# Redesigning a helical minibinder against a polymerase beta-like domain

The surface covered by this binder runs from a helix with exposed hydrophobic side chains, across charged and polar strands and loops, to an aromatic stretch near the C-terminus. It belongs to the DNA polymerase beta-like region from Methanospirillum hungatei.

Target sequence: MYVKNIQEIPLNNSRIKDAIERYLTLIRKKYEDRIEEFILYGSVARSENNEKSDVNLLTIGTDDSCEVEFDIIGLSFDVFMETGIDISPKYRSRKQFDEYCSFSFLQNVIHDGVRIA

Starting minibinder, 68 residues: MTKEEKVEEVFKNIDEYIDKFKESVKELADKDEETLIKIIEKLAKKFIEGIDNELELLIEFLEKEEEQ

In silico complex, binder last:
Amino acid sequence: MYVKNIQEIPLNNSRIKDAIERYLTLIRKKYEDRIEEFILYGSVARSENNEKSDVNLLTIGTDDSCEVEFDIIGLSFDVFMETGIDISPKYRSRKQFDEYCSFSFLQNVIHDGVRIA
Amino acid sequence: MTKEEKVEEVFKNIDEYIDKFKESVKELADKDEETLIKIIEKLAKKFIEGIDNELELLIEFLEKEEEQ
């Protein structure tokens, strides 16, 4: 599933959508064109979540360094403090995603995921 | 990249996560102990998520090597 706007995702909980949108805004503001896309996956993407479920979000970007990886954890912490919604971020560079997309973790992400431009 | 090189890269990144976590805790303990008490469990969880991400990258690499 592919969406252009996070608010188009078929989620029951508007607070989760708002938190994801806040997170996307923060990371895009800092990294701009170095972020290519996001994939929401796991129980939230399958509409099987409850109030305690983590929001699993894969960020795909152009950087191969761990700096983005460190930053997205900090940004997710900021979103938690603002909203109470716990986003669990992972990062893959475009090269890593393309190289490993046929293996178990990323296959599950692609199969169940909602891709957000 | 060799298996040995990939393992070293992952361990280096995990060490950096550990160092950043230690610095964060030390800073708050010195400057704002009340905040540290309130957030330490969430802070630790976020650090562990970083380590988990690095280990997942290693698993992905090893899975690819097994298929070749």

All structures here were modeled, so read every effect on binding as a prediction rather than a measurement. A script chose the mutations, and each variant was built on and compared with the baseline, meaning the best design up to that point. Mutations always refer to the binder.

## 1. Glu49Lys/Glu56Lys

Binder Glu49 hydrogen-bonded to target Ser88, close to the like charges of Asp54 and Asp86, while binder Glu56 lay against target Phe105. The variant scored below the baseline and was dropped. The model could not place it reliably, leaving no contacts to explain why.

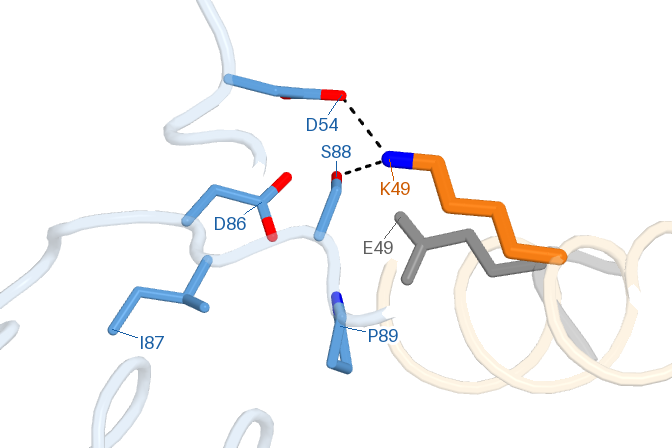
Glu49Lys, with the old side chain in gray, the new one in orange, and target residues including Asp54, Asp86 and Ser88 in blue. Each close-up shows one of several predicted models, with close polar atoms joined by dashes; some don't hold up in repeat predictions, and the text doesn't count them.

## 2. Asn13Phe/Glu49Ile/Leu57Lys

Binder Asn13 grazed target Cys66 and Phe70, Glu49 bonded to target Ser88, and Leu57 rested on target Arg92. The combination was predicted to be neutral and was not kept. Phe13 met target Cys66, Ile49 touched target Ser88, and Lys57 paired with target Glu69. Lost hydrogen bonds to those last two target residues may have offset the gains.

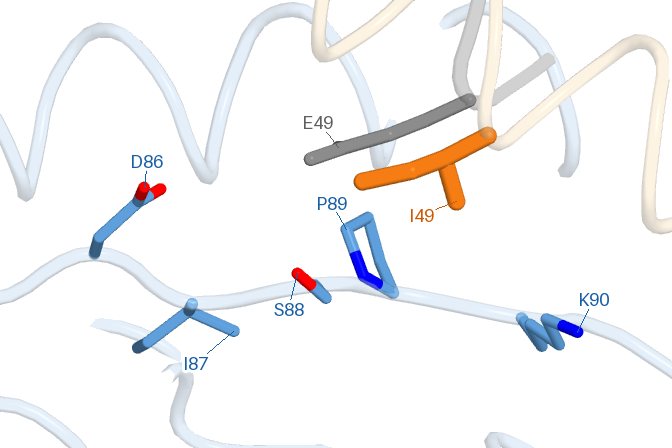
Glu49Ile beside target Asp86, Ser88 and Lys90.

## 3. Lys42Gln/Phe47Tyr/Asn53Gln

Binder Lys42 lay across target Phe77 and Phe80 and paired with Asp86. Binder Phe47 had no stable contact, and Asn53 hydrogen-bonded to target Glu69 and Arg92. Predicted affinity was higher, and this became the baseline.

Gln42 kept the aromatic contacts, and Tyr47 reached target Ile73. Gln53 retained its hydrogen bonds and added one to the backbone of target Tyr91, while binder Glu56 paired with target Lys90. Glutamine's extra reach at 53 plausibly helped, though no mutation was isolated.

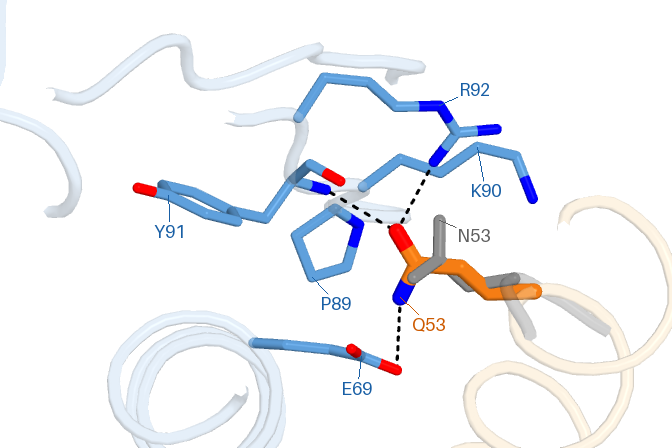
Asn53Gln among target Glu69, Lys90, Tyr91 and Arg92.

## 4. Lys46Arg/Glu54Thr

Binder Lys46 bonded to target Ser76, Asp86 and the Ile87 backbone, and binder Glu54 sat near the like charge of target Glu69. The predicted effect was negative, so the baseline stood. No dependable binding arrangement emerged. Arginine's broad guanidinium group may fit poorly where lysine's compact tip sat, but Thr54 could also be responsible.

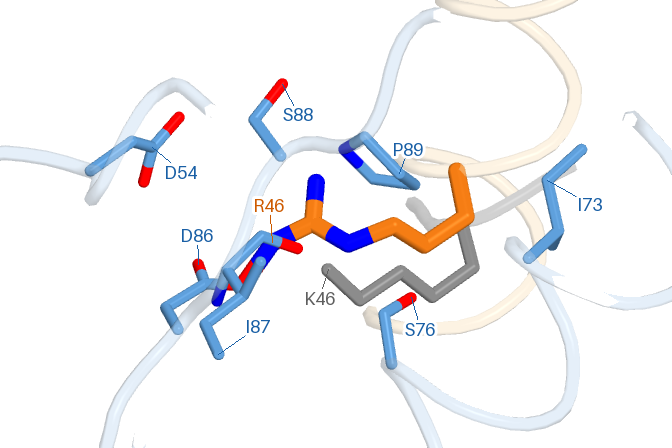
Lys46Arg near target Ser76, Asp86 and Ile87.

## 5. Tyr17His/Glu54Asp

Binder Tyr17 hydrogen-bonded to target Glu69 and leaned on Phe70, with binder Glu54 near the same glutamate. The variant scored level with the baseline and was set aside. His17 kept only the contact with target Phe70, and Asp54 preserved the like-charge pairing, suggesting that the tyrosine's hydrogen bond was dispensable here.

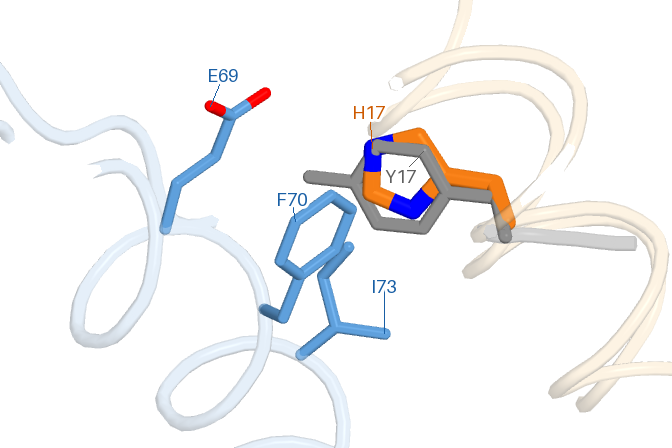
Tyr17His beside target Glu69, Phe70 and Ile73.

## 6. Lys45Gly/Lys64Arg

Binder Lys45 formed salt bridges with target Asp54 and Asp86, while Lys64 paired with target Glu99 and touched Tyr100 and Phe103. By the model, the variant was more likely to bind, and both mutations were carried forward.

Gly45 made no lasting contact, and Arg64 lay on target Phe103 and bonded to the Ser102 backbone. The binder also shifted, bringing its Lys6, Lys20 and Lys38 to target Tyr100, Glu67 and Met81, respectively. That repositioning may have outweighed the lost salt bridges.

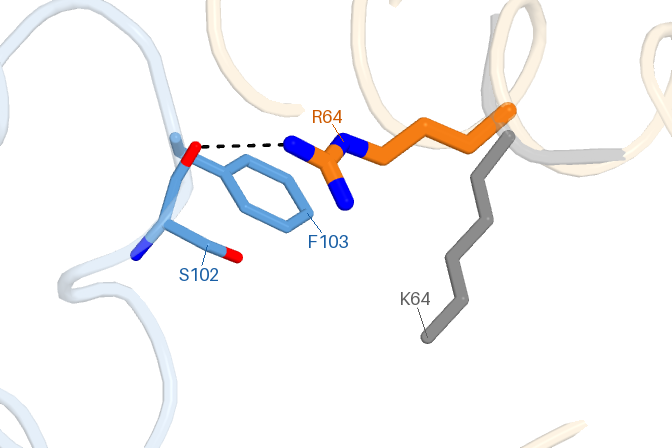
Lys64Arg at target Ser102 and Phe103, with the old binder overlaid on the new pose.

## 7. Glu16Met/Ile39Ala

Binder Glu16 rested on target Phe70, and Ile39 on target Phe77. The pair was predicted to be beneficial and joined the baseline. Met16 touched both Cys66 and Phe70 of the target, while Ala39 still reached target Phe77. Methionine probably suited this nonpolar patch better than a carboxylate, although the smaller residue at 39 may also have contributed.

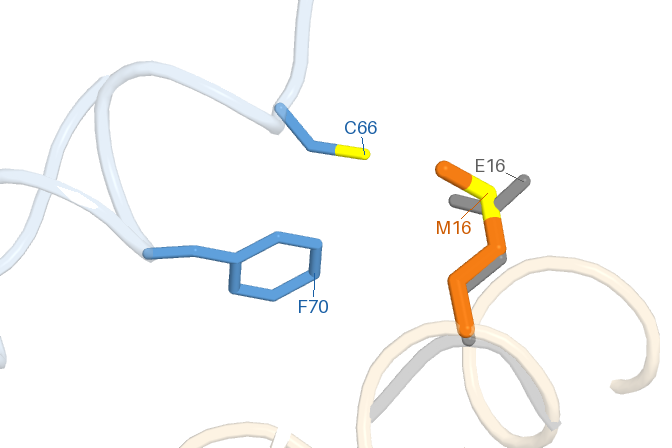
Glu16Met against target Cys66 and Phe70.

## 8. Met16Tyr/Leu57Ile

Binder Met16 covered target Cys66 and Phe70, and Leu57 contacted target Tyr100 and Phe103. Predicted affinity was lower, and neither mutation was kept. Tyr16 held its contacts and added a hydrogen bond to target Glu67, but Ile57 lost target Phe103. The cost may have come from tyrosine's bulk or from beta-branched isoleucine, which suits helices less well than leucine.

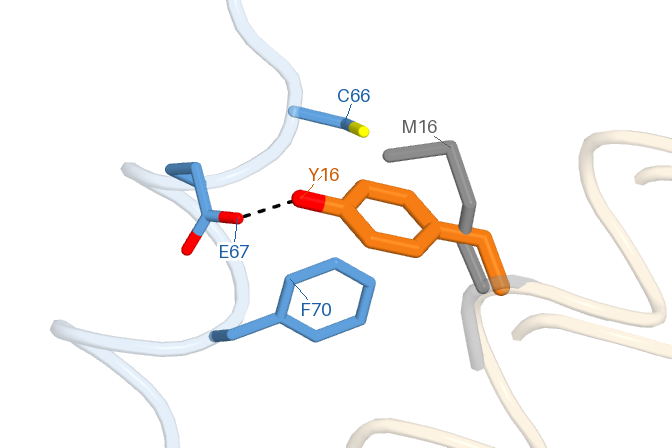
Met16Tyr with target Cys66, Glu67 and Phe70.

## 9. Lys6Gln/Lys38Gln/Lys46Ala

Binder Lys6 hydrogen-bonded to target Tyr100, Lys38 touched target Met81, and Lys46 lay along target Ile73 and Pro89 while pairing with Asp86. The variant scored far below the baseline and was discarded.

Gln6 only brushed target Tyr100, Gln38 moved to target Phe80, and Ala46 kept just target Ile73. Lost packing at 46 and the removal of three positive charges facing a largely acidic surface are both plausible causes.

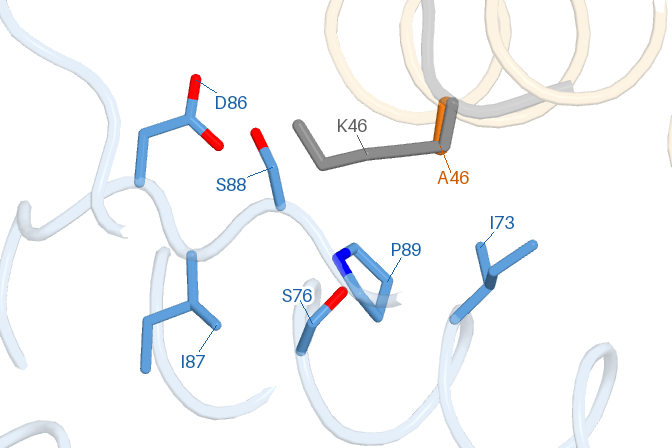
Lys46Ala near target Ile73, Asp86 and Pro89.

## 10. Gly45Lys/Glu49Lys

Binder Gly45 had no regular partner, while Glu49 paired with target Lys90 but sat close to target Asp54. The predicted effect was positive, giving a new baseline.

The restored Lys45 paired with target Asp86, and Lys49 paired with target Asp54 and hydrogen-bonded to Asn56 and Ser88. Charge complementarity is a likely reason, and replacing glycine may have steadied the helix. Glu49Lys had also appeared in the lower-scoring variant 1, so the accompanying mutation or the changed background apparently mattered.

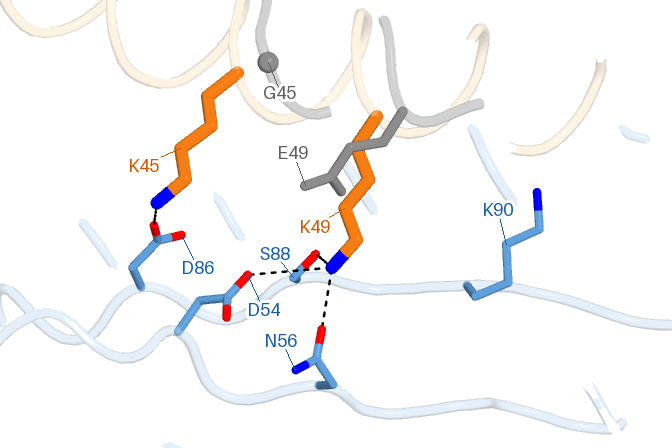
Gly45Lys/Glu49Lys facing target Asp54, Asn56, Asp86, Ser88 and Lys90.

## 11. Leu43Phe/Gly50Ala

Binder Leu43 touched target Phe77, and Gly50 had no consistent contact. This variant scored above the baseline and replaced it. Phe43 spread over target Ile73, Gly74 and Phe77, while Ala50 just grazed target Lys90. The ring probably filled the hollow that glycine leaves on the target helix, and alanine may have stabilized the binder's own helix.

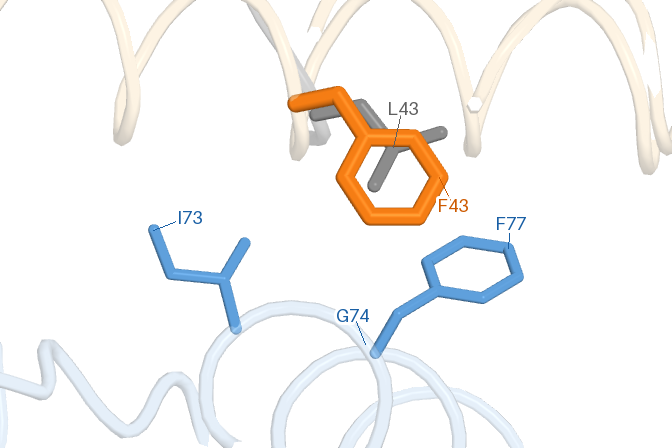
Leu43Phe over target Ile73, Gly74 and Phe77.

## 12. Thr35Val/Gln42Met/Tyr47Phe

Binder Thr35 skimmed target Phe77 and Met81, Gln42 lay on target Phe77 and Phe80, and Tyr47 on target Phe70 and Ile73. The set was predicted to be strongly deleterious and was rejected. Met42 kept its aromatic partners and touched target Asp86, but Val35 and Phe47 made no stable contact. Phe47 had been similarly disengaged in the starting design, hinting that the hydroxyl helps position this ring.

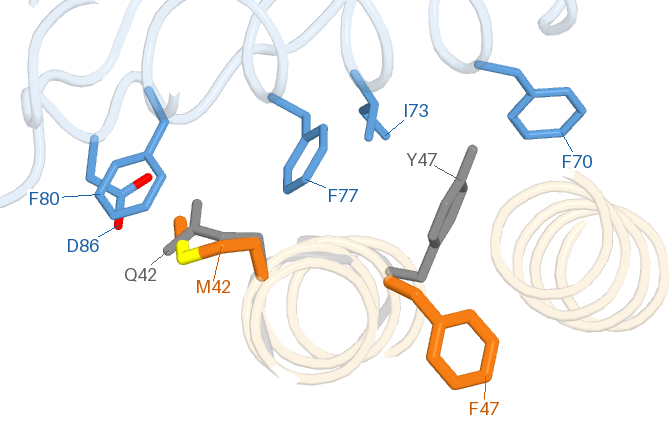
Gln42Met/Tyr47Phe along target Phe70, Ile73, Phe77 and Phe80.

## 13. Gln53Asn/Glu60Leu

Binder Gln53 hydrogen-bonded to target Lys90, while Glu60 touched target Phe103 and bonded to the side chain and backbone of Ser104. Predicted affinity was much lower, and the baseline stayed. Asn53 bonded to target Arg92 instead, and Leu60 met target Tyr100 and Phe103. Leucine cannot replace a carboxylate's hydrogen bonds, which may explain part of the drop.

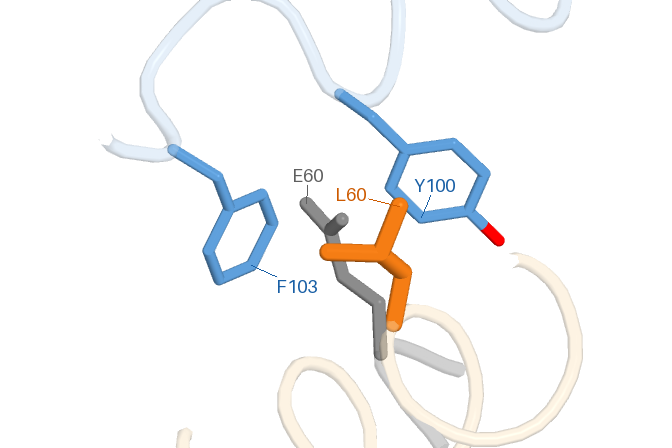
Glu60Leu by target Tyr100 and Phe103, with the old binder overlaid on the new pose.

## 14. Lys45Arg/Glu60His

Binder Lys45 bridged target Asp54 and Asp86, and Glu60 held target Ser104. The model made this variant far less likely to bind, so it was dropped. Arg45 paired only with target Asp86, and His60 kept only target Phe103. Both replacements of Glu60 thus lost target Ser104 and accompanied large declines, which implicates that contact, though neither was tested alone.

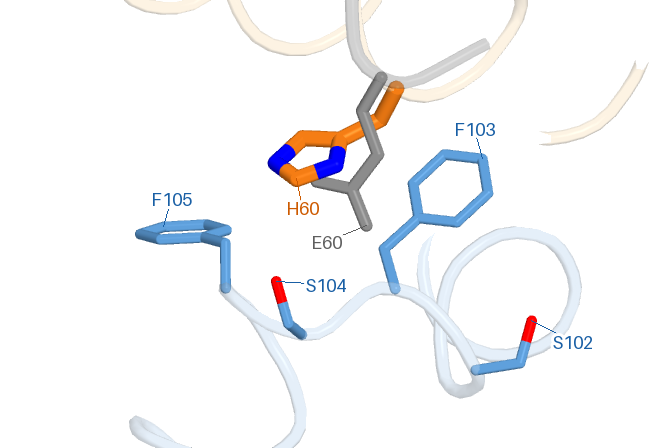
Glu60His beside target Ser102, Phe103, Ser104 and Phe105.

## 15. Asn13Glu/Lys46Leu

Binder Asn13 had no persistent contact, while Lys46 touched target Ile73 and Pro89 and paired with Asp86. Predicted affinity was essentially unchanged, and the baseline was retained.

Glu13 stayed off the target, and Leu46 touched only target Ile73, while binder Gln42 picked up a hydrogen bond to target Asp86. The salt bridge from position 46 therefore seemed replaceable, perhaps because neighbors compensated and leucine supplied bulk that alanine lacked.

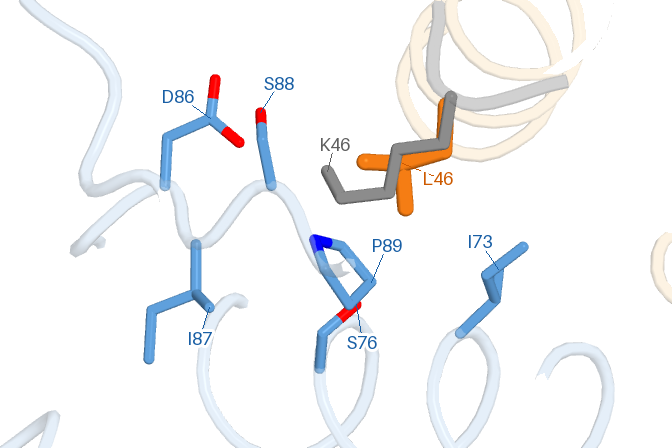
Lys46Leu near target Ile73, Asp86 and Pro89.

## 16. Ala39Ile/Lys49Glu/Leu57Tyr

Binder Ala39 touched target Phe77, Lys49 bonded to target Asn56 and Ser88, and Leu57 rested on target Tyr100. The predicted effect was strongly negative, and nothing was carried forward. Ile39 kept its partner, and Tyr57 added target Phe103 and Phe105. Glu49 regained target Lys90 but again placed negative charge beside target Asp54. That repulsion is a reasonable suspect, as is crowding from the two larger side chains.

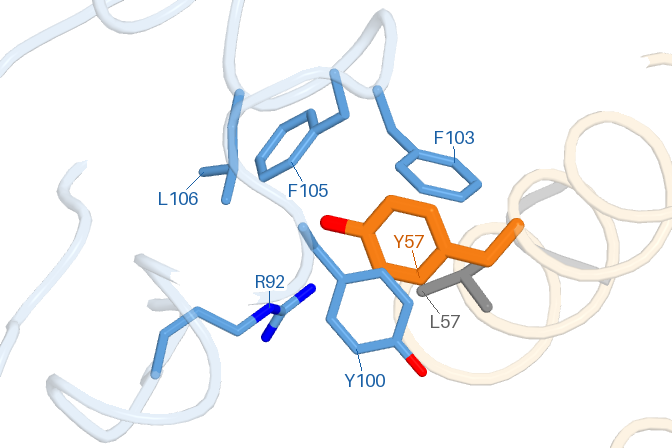
Leu57Tyr among target Tyr100, Phe103 and Phe105.

## 17. Lys3Leu/Phe43Leu

Binder Lys3 had no stable target contact, and Phe43 covered target Ile73, Gly74 and Phe77. The variant scored below the baseline and was not adopted. Leu3 also stayed clear of the target, while Leu43 reached only target Phe77. Together with variant 11, this suggests that the ring's wider coverage was useful.

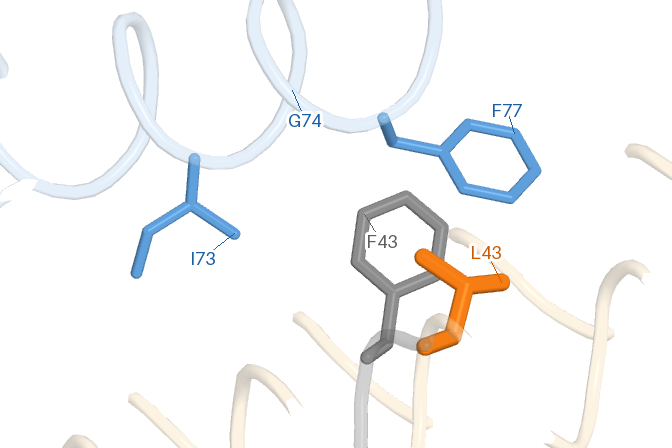
Phe43Leu against target Ile73, Gly74 and Phe77.

## What the predictions favor on this target

The best design was variant 11, which scored far above the start and had a confidently modeled interface. Its net mutations were Glu16Met/Ile39Ala/Lys42Gln/Leu43Phe/Phe47Tyr/Glu49Lys/Gly50Ala/Asn53Gln/Lys64Arg.

Final sequence: MTKEEKVEEVFKNIDMYIDKFKESVKELADKDEETLIKAIEQFAKKYIKAIDQELELLIEFLEREEEQ

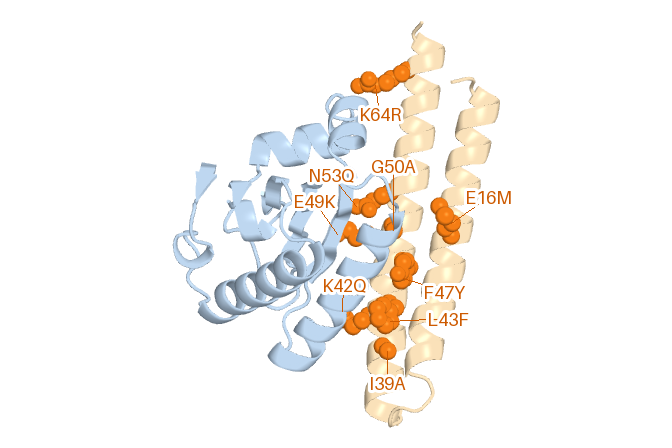
The final complex, with the target in pale blue, the binder in pale orange, and side chains that differ from the start as orange spheres.

Because mutations came in groups, preferences at single positions remain inferences. The predictions favor covering the target's hydrophobic helix, from Cys66 to Met81, with binder Phe43 and Tyr47, flanked by Met16, a small Ala39 and Gln42. Opposite target Asp54 and Asp86, they favor lysines at binder positions 45 and 49, with lysine or leucine at 46. Farther along, they favor hydrogen bonding from binder Gln53 to target Lys90, Glu60 to target Ser104, and Arg64 to target Ser102, with binder Leu57 resting on target Tyr100.

The predictions argue against returning an acid to binder position 49, replacing Glu60, shrinking Phe43, removing the Tyr47 hydroxyl, or putting alanine or arginine at 46. Extra hydrophobicity was no general remedy: it accompanied predicted gains at 16 and 43, but the target's Ser104 appeared to need a polar partner despite its aromatic neighbors.